# A nanobody against a DUF433 protein, swap by swap

The nanobody covers a largely hydrophobic surface of a bacterial DUF433 domain-containing protein, made up of an N-terminal strand and a helical patch near the C-terminus. All structures and binding effects described here are computed predictions, and none has been measured.

Target: MTSIVRIVHSDPDILGGTPVFVGTRVPIRTLLDYLETGDSLNVFLEHFPSVSREQAIAVTVISL

Starting nanobody: EVQLVESGGGLVQAGGSLRLSCAASGFTISDAIGYWYRQAPGKEREWVAAIGIRGRTLYADSVKGRFTISRDNSKNTVYLQMNSLKPEDTAVYYCNVGKLLSLGELLLYWGQGTQVTVSS

Here is the predicted structure of the unmutated complex.
Amino acid sequence: MTSIVRIVHSDPDILGGTPVFVGTRVPIRTLLDYLETGDSLNVFLEHFPSVSREQAIAVTVISL
Amino acid sequence: EVQLVESGGGLVQAGGSLRLSCAASGFTISDAIGYWYRQAPGKEREWVAAIGIRGRTLYADSVKGRFTISRDNSKNTVYLQMNSLKPEDTAVYYCNVGKLLSLGELLLYWGQGTQVTVSS
Repeated sequence: MTSIVRIVHSDPDILGGTPVFVGTRVPIRTLLDYLETGDSLNVFLEHFPSVSREQAIAVTVISL
Repeated sequence: EVQLVESGGGLVQAGGSLRLSCAASGFTISDAIGYWYRQAPGKEREWVAAIGIRGRTLYADSVKGRFTISRDNSKNTVYLQMNSLKPEDTAVYYCNVGKLLSLGELLLYWGQGTQVTVSS
């Protein structure tokens, strides 16, 4: 069984093409900054509720 | 044909250990993300752990320090070592594998699940 999850999108009309979580204006770099400072994934998701857990996990794991 | 087959579930007493395996066939997991999810009766599916292409791991807070996700690319398999099991860990455990598509999409493959029951 398969499914497709939309994770990251670059759109010139959104923050000049900065990669964002699909469906949001939240840059993926923001998540990486949280993790670099030692904040948890849960803290990030509380601060940016428009980002889904699946999107955040995928970016974290892909970036690492 | 692509298949993910979970194994290693069963009945175990609290404090015990189990090792789950997720064997992939029909595709190579070396360029894919591995995931474990679980779903207890009457509850929504819950993410448990993830392992990246280069082997970095991430865990749900409820399992940190007790569970370890790993991968063996030569056996095309993702593992979940579960130690210090609690009755709250009782669930069907699902393996997922995700391949990155172009344009920032992730193609997820799903297993059938394996039952883990932890008795008090």

Numbering runs sequentially along each chain rather than following an antibody scheme. Initially, the binder's CDR3 loop pairs with the target strand through backbone hydrogen bonds to S3, V5 and I7. CDR1, CDR2 and nearby framework residues cover target I57, T60, V61, I62 and L64. Every swap is in the binder, and each step is made on and compared with the running best.

## Step 1: G104A and Y109R

What happens when CDR3 gains a methyl group and a positive charge?

Result: The variant underperforms in silico and is dropped. G104 originally makes a backbone hydrogen bond with target I7, and Y109 rests against target T2. The variant cannot be placed reliably, so its contacts are unknown and neither swap can be singled out.

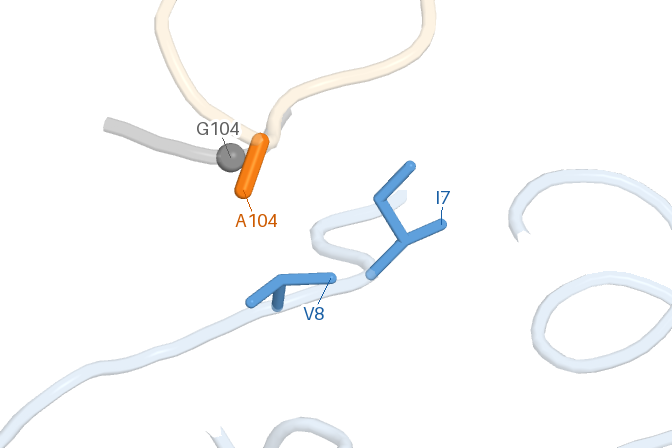
G104A beside target I7 and V8, with the old side chain gray, the new one orange and target residues blue. These views use one predicted model apiece and draw its polar contacts as dashes; some don't hold up in repeat predictions, and the text doesn't count them.

## Step 2: G52A, L107F and Y109Q

How do two larger side chains and a polar replacement for tyrosine fare?

Result: Predicted affinity falls, so the starting design stays. Beforehand, CDR2's G52 grazes target V61, L107 skims target T2, S3 and I4, and Y109 meets T2. Crowding is conceivable, but no dependable binding arrangement emerges to show it.

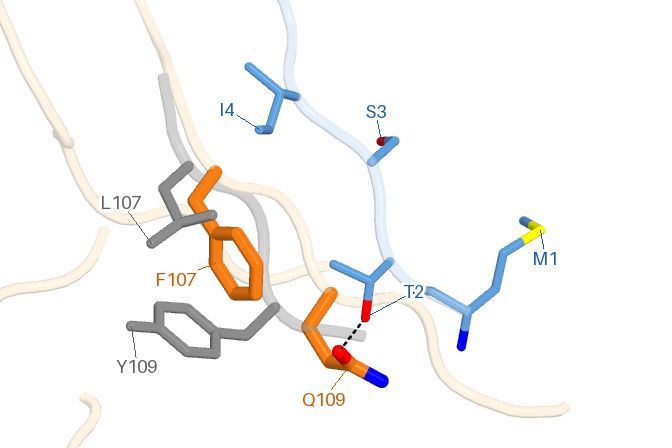
L107F and Y109Q with target M1, T2, S3 and I4.

## Step 3: R56T

What does exchanging a CDR2 arginine for threonine do?

Result: Predicted affinity rises sharply, and R56T enters the running best. Arginine lies against target L64. Threonine keeps that contact and adds a hydrogen bond to the L64 backbone. Its short side chain probably holds the hydroxyl in place with little flexibility to lose on binding.

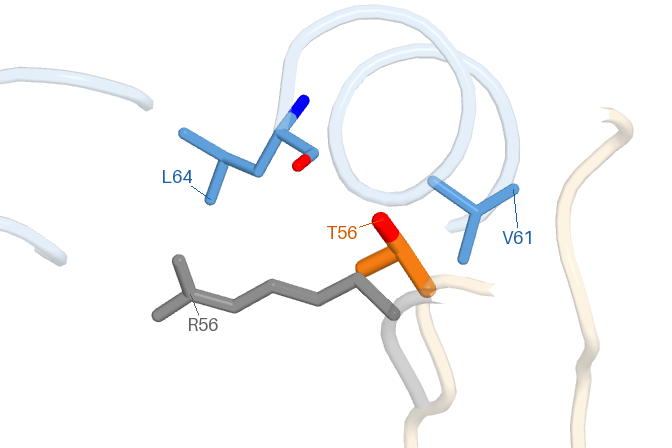
R56T with target V61 and L64.

## Step 4: L103Y

Does an aromatic ring at this CDR3 position matter?

Result: The swap is predicted to be neutral and is not kept. Leucine and tyrosine both only brush target V8, so the ring seems to find no extra surface to cover.

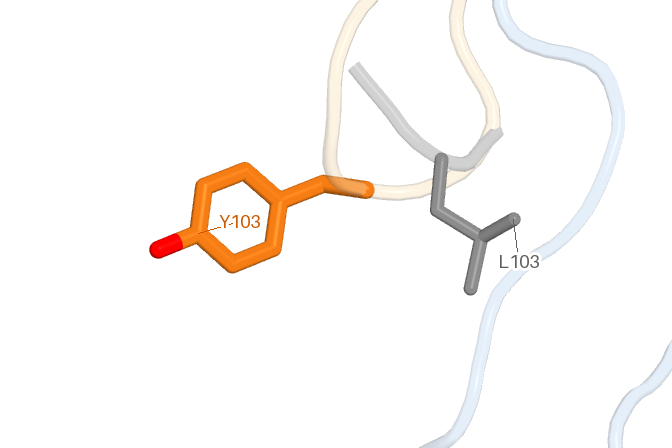
L103Y, with no target residue close enough to be drawn.

## Step 5: L100Q

What follows when a CDR3 leucine becomes polar?

Result: Predicted affinity holds steady, and L100 stays. Leucine sits against target I62, whereas glutamine only grazes it. That contact alone appears to contribute little in this design.

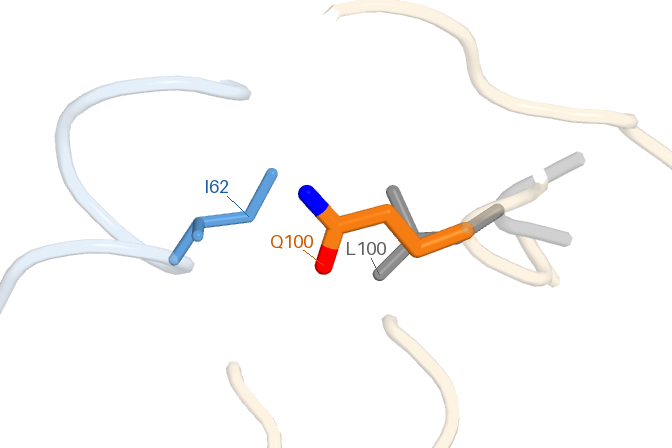
L100Q with target I62.

## Step 6: Y35L, L58H and Y109M

How does the design respond to a swap in each CDR?

Result: The combination is predicted to be strongly deleterious and is discarded. Y35 and L58 previously cover target I57, with L58 also reaching target T60 and Y109 touching target T2. The variant has no trustworthy placement. Shrinking one partner of I57 while making another polar may disrupt the hydrophobic patch, although Y109M could also contribute.

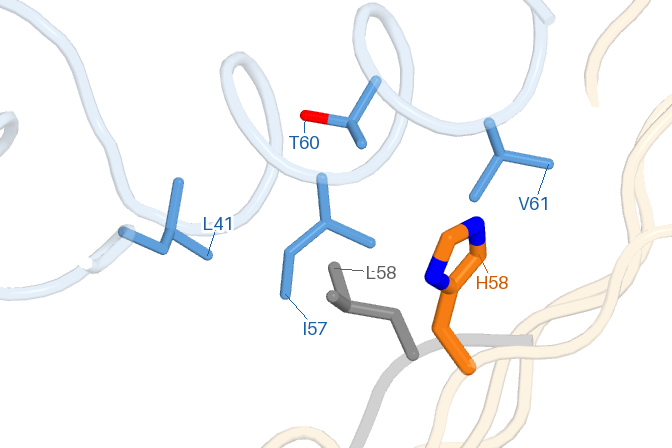
L58H with target L41, I57, T60 and V61.

## Step 7: I53P and L103G

What comes of a proline in CDR2 and a glycine in CDR3?

Result: The pair outperforms the running best in silico, and both swaps carry forward. I53 has no stable target contact, while P53 lightly touches target V61, which binder T56 now also leans on. G103 brushes target V8 just as leucine does. Proline may stiffen CDR2 and glycine may ease a CDR3 turn, but their effects are not separated.

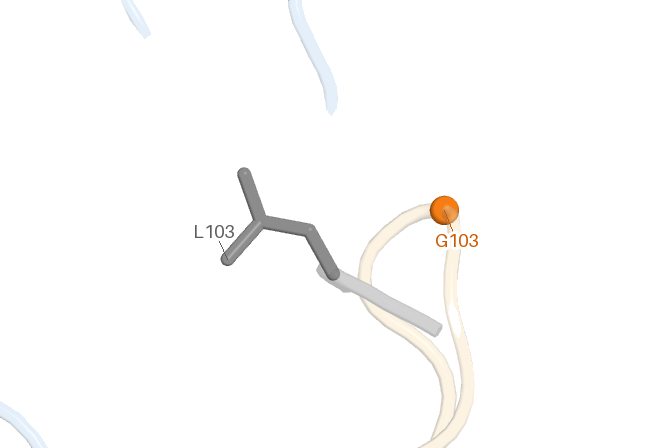
L103G, with no target residue close enough to be drawn.

## Step 8: L107H

How does histidine compare with leucine here in CDR3?

Result: The two perform about equally in silico, so leucine remains. Histidine settles against target I4, which leucine only skims. Binder L100 gains contact with target I7, and binder W110 a hydrogen bond to target S3. However, binder E105 loses target R6 and binder L108 loses target V5, so the changes may cancel.

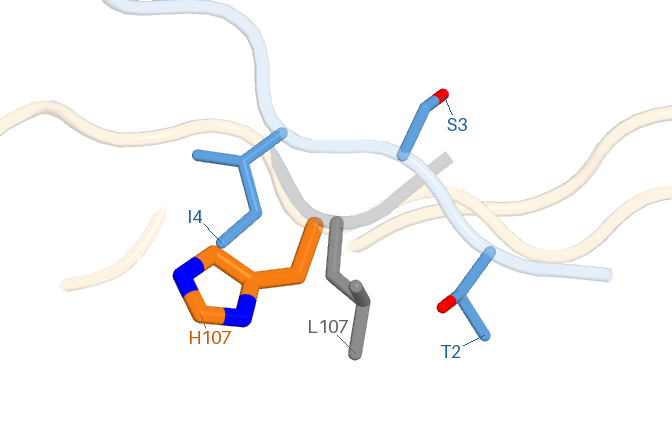
L107H with target T2, S3 and I4.

## Step 9: D31E

What is the effect of lengthening an acidic CDR1 side chain?

Result: D31E is predicted to be neutral and is left behind. Neither residue contacts the target consistently, and the charge is unchanged.

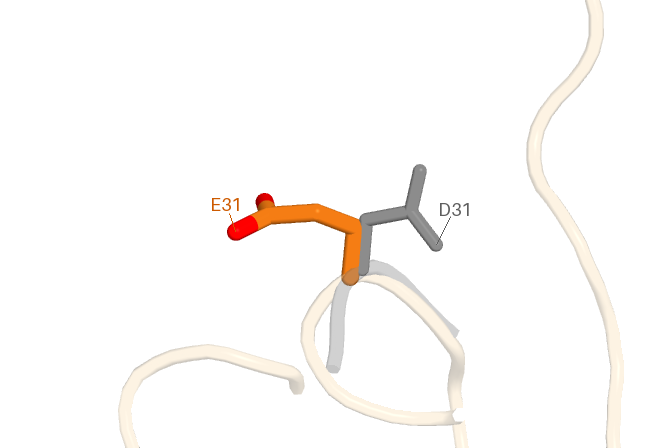
D31E, with no target residue close enough to be drawn.

## Step 10: I33F and G52V

What does extra hydrophobic bulk in CDR1 and CDR2 do?

Result: Predicted affinity falls steeply, and both swaps are rejected. I33 nestles against target A58, V61 and I62, with G52 just reaching V61. The variant's binding position is too uncertain to interpret, but either larger side chain could overfill this space.

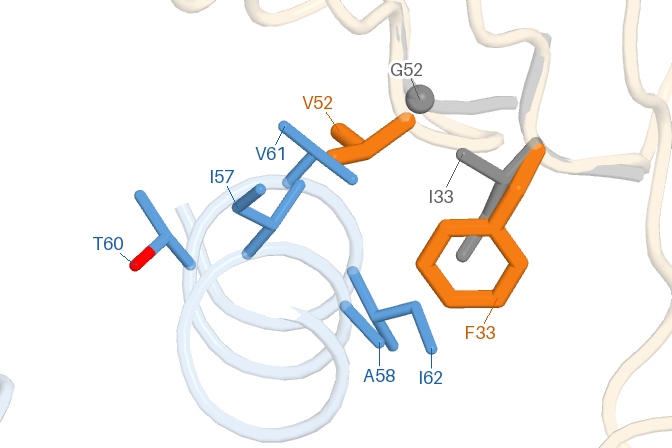
I33F and G52V, laid onto the earlier design's pose, with target I57, A58, T60, V61 and I62.

## Step 11: G103L, L106G and L108V

How does redistributing side-chain bulk along CDR3 turn out?

Result: The variant underperforms by a wide margin in silico and is dropped. G106 retains the backbone hydrogen bond to target V5 but loses leucine's contact with target I7. V108 preserves leucine's contacts with target S3 and V5, and position 103 still brushes target V8. Uncovering I7 is a plausible cost, though undoing L103G may matter too.

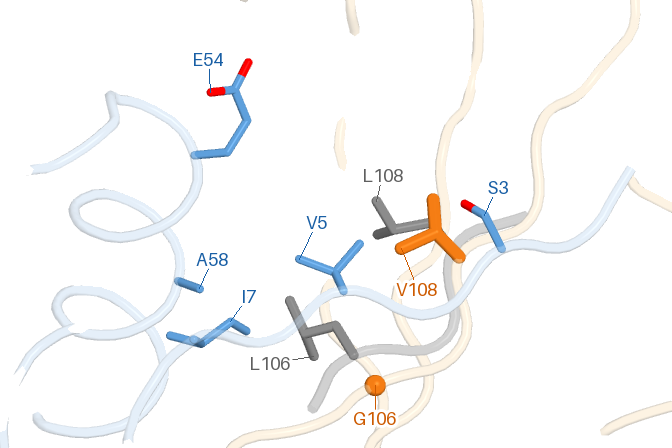
L108V and L106G with target S3, V5, I7, E54 and A58.

## Step 12: T56H

How does a different polar residue fare at this CDR2 position?

Result: Predicted affinity falls, so T56 stays. Histidine still touches target L64 but loses both the hydrogen bond to its backbone and the contact with target V61. Polarity alone seems insufficient without suitable reach and shape.

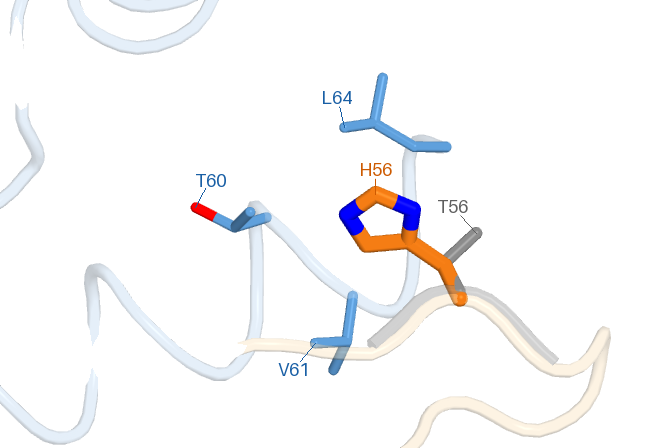
T56H with target T60, V61 and L64.

## Step 13: T56R and E105Y

What if arginine returns to CDR2 alongside a new CDR3 tyrosine?

Result: The pair is predicted to be deleterious and is not adopted. Y105 contacts target I4 and R6, as glutamate does. R56 touches target V61 and L64 but lacks threonine's hydrogen bond. That loss fits step 3, although removing a negative charge near R6 could also cost something.

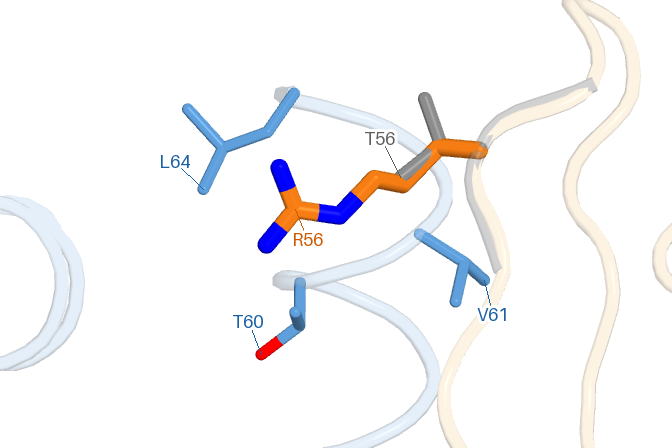
T56R with target T60, V61 and L64.

## Step 14: L107H, L108K and Y109L

What happens when three consecutive CDR3 residues change?

Result: Predicted affinity rises, and all three join the running best. K108 keeps the backbone bond to target S3 and trades contact with target V5 for a salt bridge to target E54. H107 settles against target I4, while L109 only grazes target M1 and T2.

Elsewhere, binder P53, L100 and L106 gain contacts with target I62, I7 and V5, respectively, while binder Y35 loses target I57 and binder E105 loses target R6. L107H alone is neutral in step 8, so the gain probably involves the other swaps, but it cannot be assigned to the salt bridge.

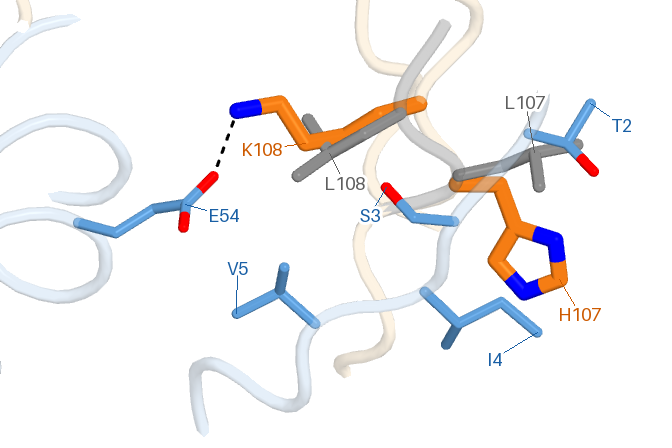
L108K and L107H with target T2, S3, I4, V5 and E54.

## Step 15: P53F, R54W and L100F

How do three aromatic residues across CDR2 and CDR3 perform?

Result: They underperform severely in silico, and none is kept. R54 hydrogen-bonds to the backbone of target I62, whereas W54 merely brushes that residue. F53 still meets I62, and F100 still meets I62 and target I7. The lost hydrogen bond, the loss of proline's rigidity or crowding around I62 could each contribute.

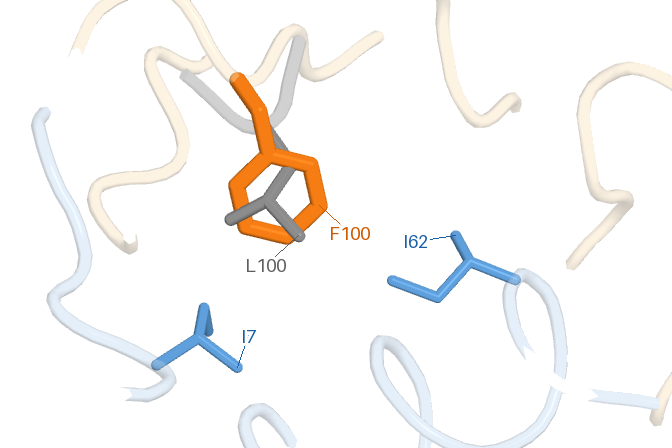
L100F with target I7 and I62.

## Step 16: G104I

What does a branched side chain do in place of this CDR3 glycine?

Result: The swap is predicted to be deleterious, so G104 remains. Glycine now makes backbone hydrogen bonds with target I7 and V8. Isoleucine presses against V8 but keeps only the bond to I7, and binder L100 loses contact with I7. The pairing may need a backbone shape that glycine adopts more easily, which would also fit step 1.

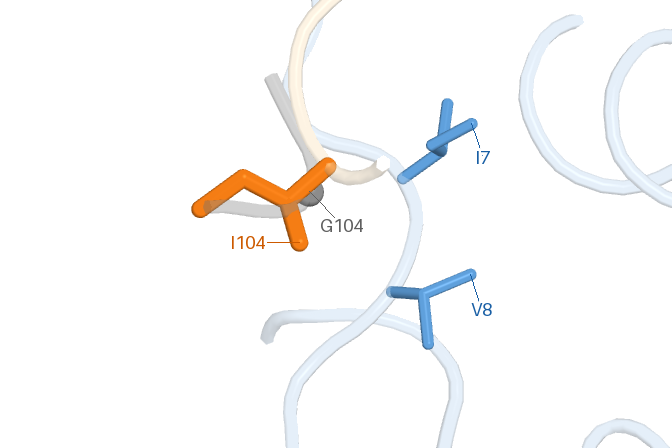
G104I with target I7 and V8.

## Step 17: L100V

What is the effect of shortening this CDR3 leucine?

Result: Predicted affinity falls, and leucine is retained. L100 now spans target I7 and I62, but valine reaches only I62. Binder P53 also loses I62, and binder W110 its hydrogen bond to target S3. Reaching both isoleucines may be what matters, since glutamine is tolerated in step 5, before L100 engages I7.

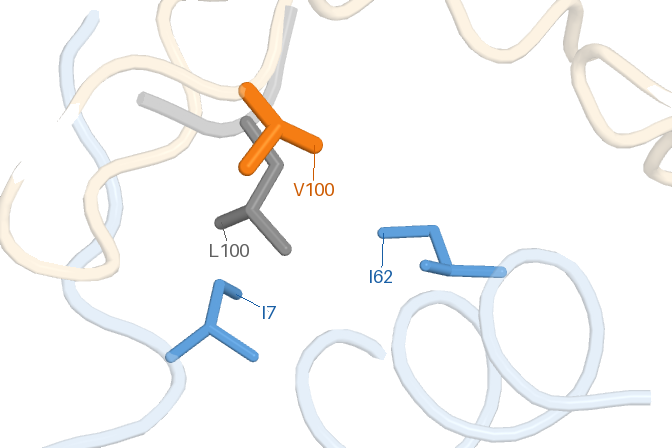
L100V with target I7 and I62.

## Step 18: T28N, T56R and H107L

How do two reversions fare together with a CDR1 swap?

Result: This variant underperforms in silico and is set aside. Position 28 has no lasting target contact either way, and position 107 touches target I4 with either residue. R56 again lacks the hydrogen bond to target L64, making it the likeliest cause, though other contacts shift as well.

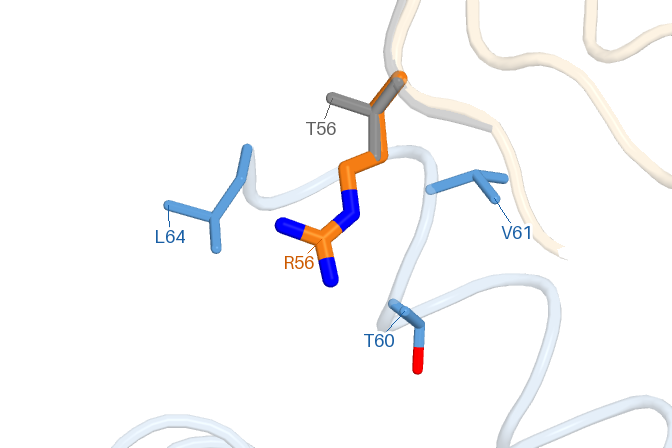
T56R with target T60, V61 and L64.

## Step 19: K108S

What comes of replacing the CDR3 lysine with serine?

Result: The swap is predicted to be beneficial and gives a new running best. Serine gives up the salt bridge to target E54, keeps the backbone bond to target S3 and adds a side-chain hydrogen bond to S3. Binder Y35 regains target I57, while binder L106 loses its side-chain contact with target V5. A short hydroxyl group may secure the strand better than a flexible lysine.

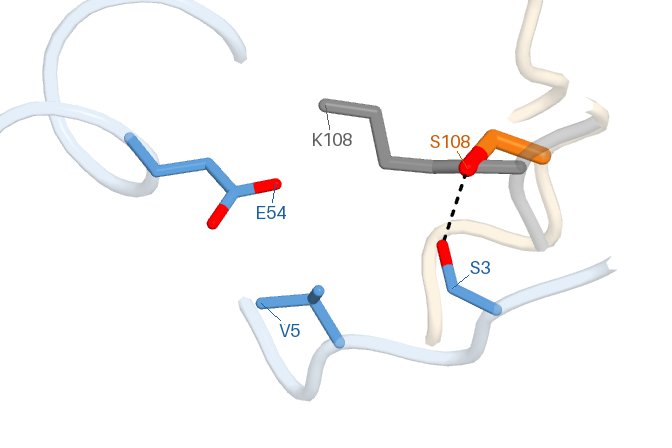
K108S with target S3, V5 and E54.

## The overall best design

The design from step 19 far outperforms the start in silico, with a confidently modelled interface. It carries I53P, R56T, L103G, L107H, L108S and Y109L.

Final nanobody: EVQLVESGGGLVQAGGSLRLSCAASGFTISDAIGYWYRQAPGKEREWVAAIGPRGTTLYADSVKGRFTISRDNSKNTVYLQMNSLKPEDTAVYYCNVGKLLSGGELHSLWGQGTQVTVSS

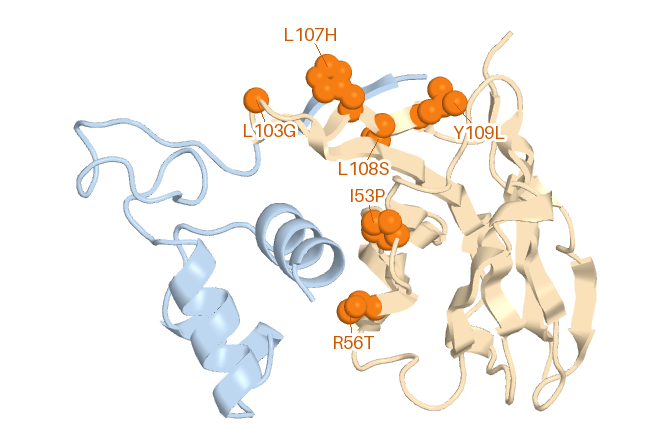
The whole final complex, with the target pale blue, the binder pale orange and side chains that differ from the start as orange spheres.

## What this target wants from a binder

Along the target's N-terminal strand, the predictions favor backbone pairing through binder G104, L106, S108 and W110. Glycine suits position 104, and a small hydroxyl side chain suits 108, where a salt bridge to target E54 is dispensable. Leucine at 100 links target I7 and I62, while leucine at 106 also covers I7.

At the target's C-terminal end, the clearest predicted preference is threonine at binder position 56, hydrogen-bonded to the L64 backbone. Binder R54 also bonds to the target backbone, at I62 and S63. Binder I33, Y35, W47, P53 and L58 supply hydrophobic cover for the helix, though none is tested alone.

The predictions disfavor arginine or histidine at binder position 56, isoleucine at 104 and valine at 100. Less certainly, because the swaps come in groups, they argue against stripping the side chain from 106, disturbing the cover over target I57, or adding bulk around target V61 and I62.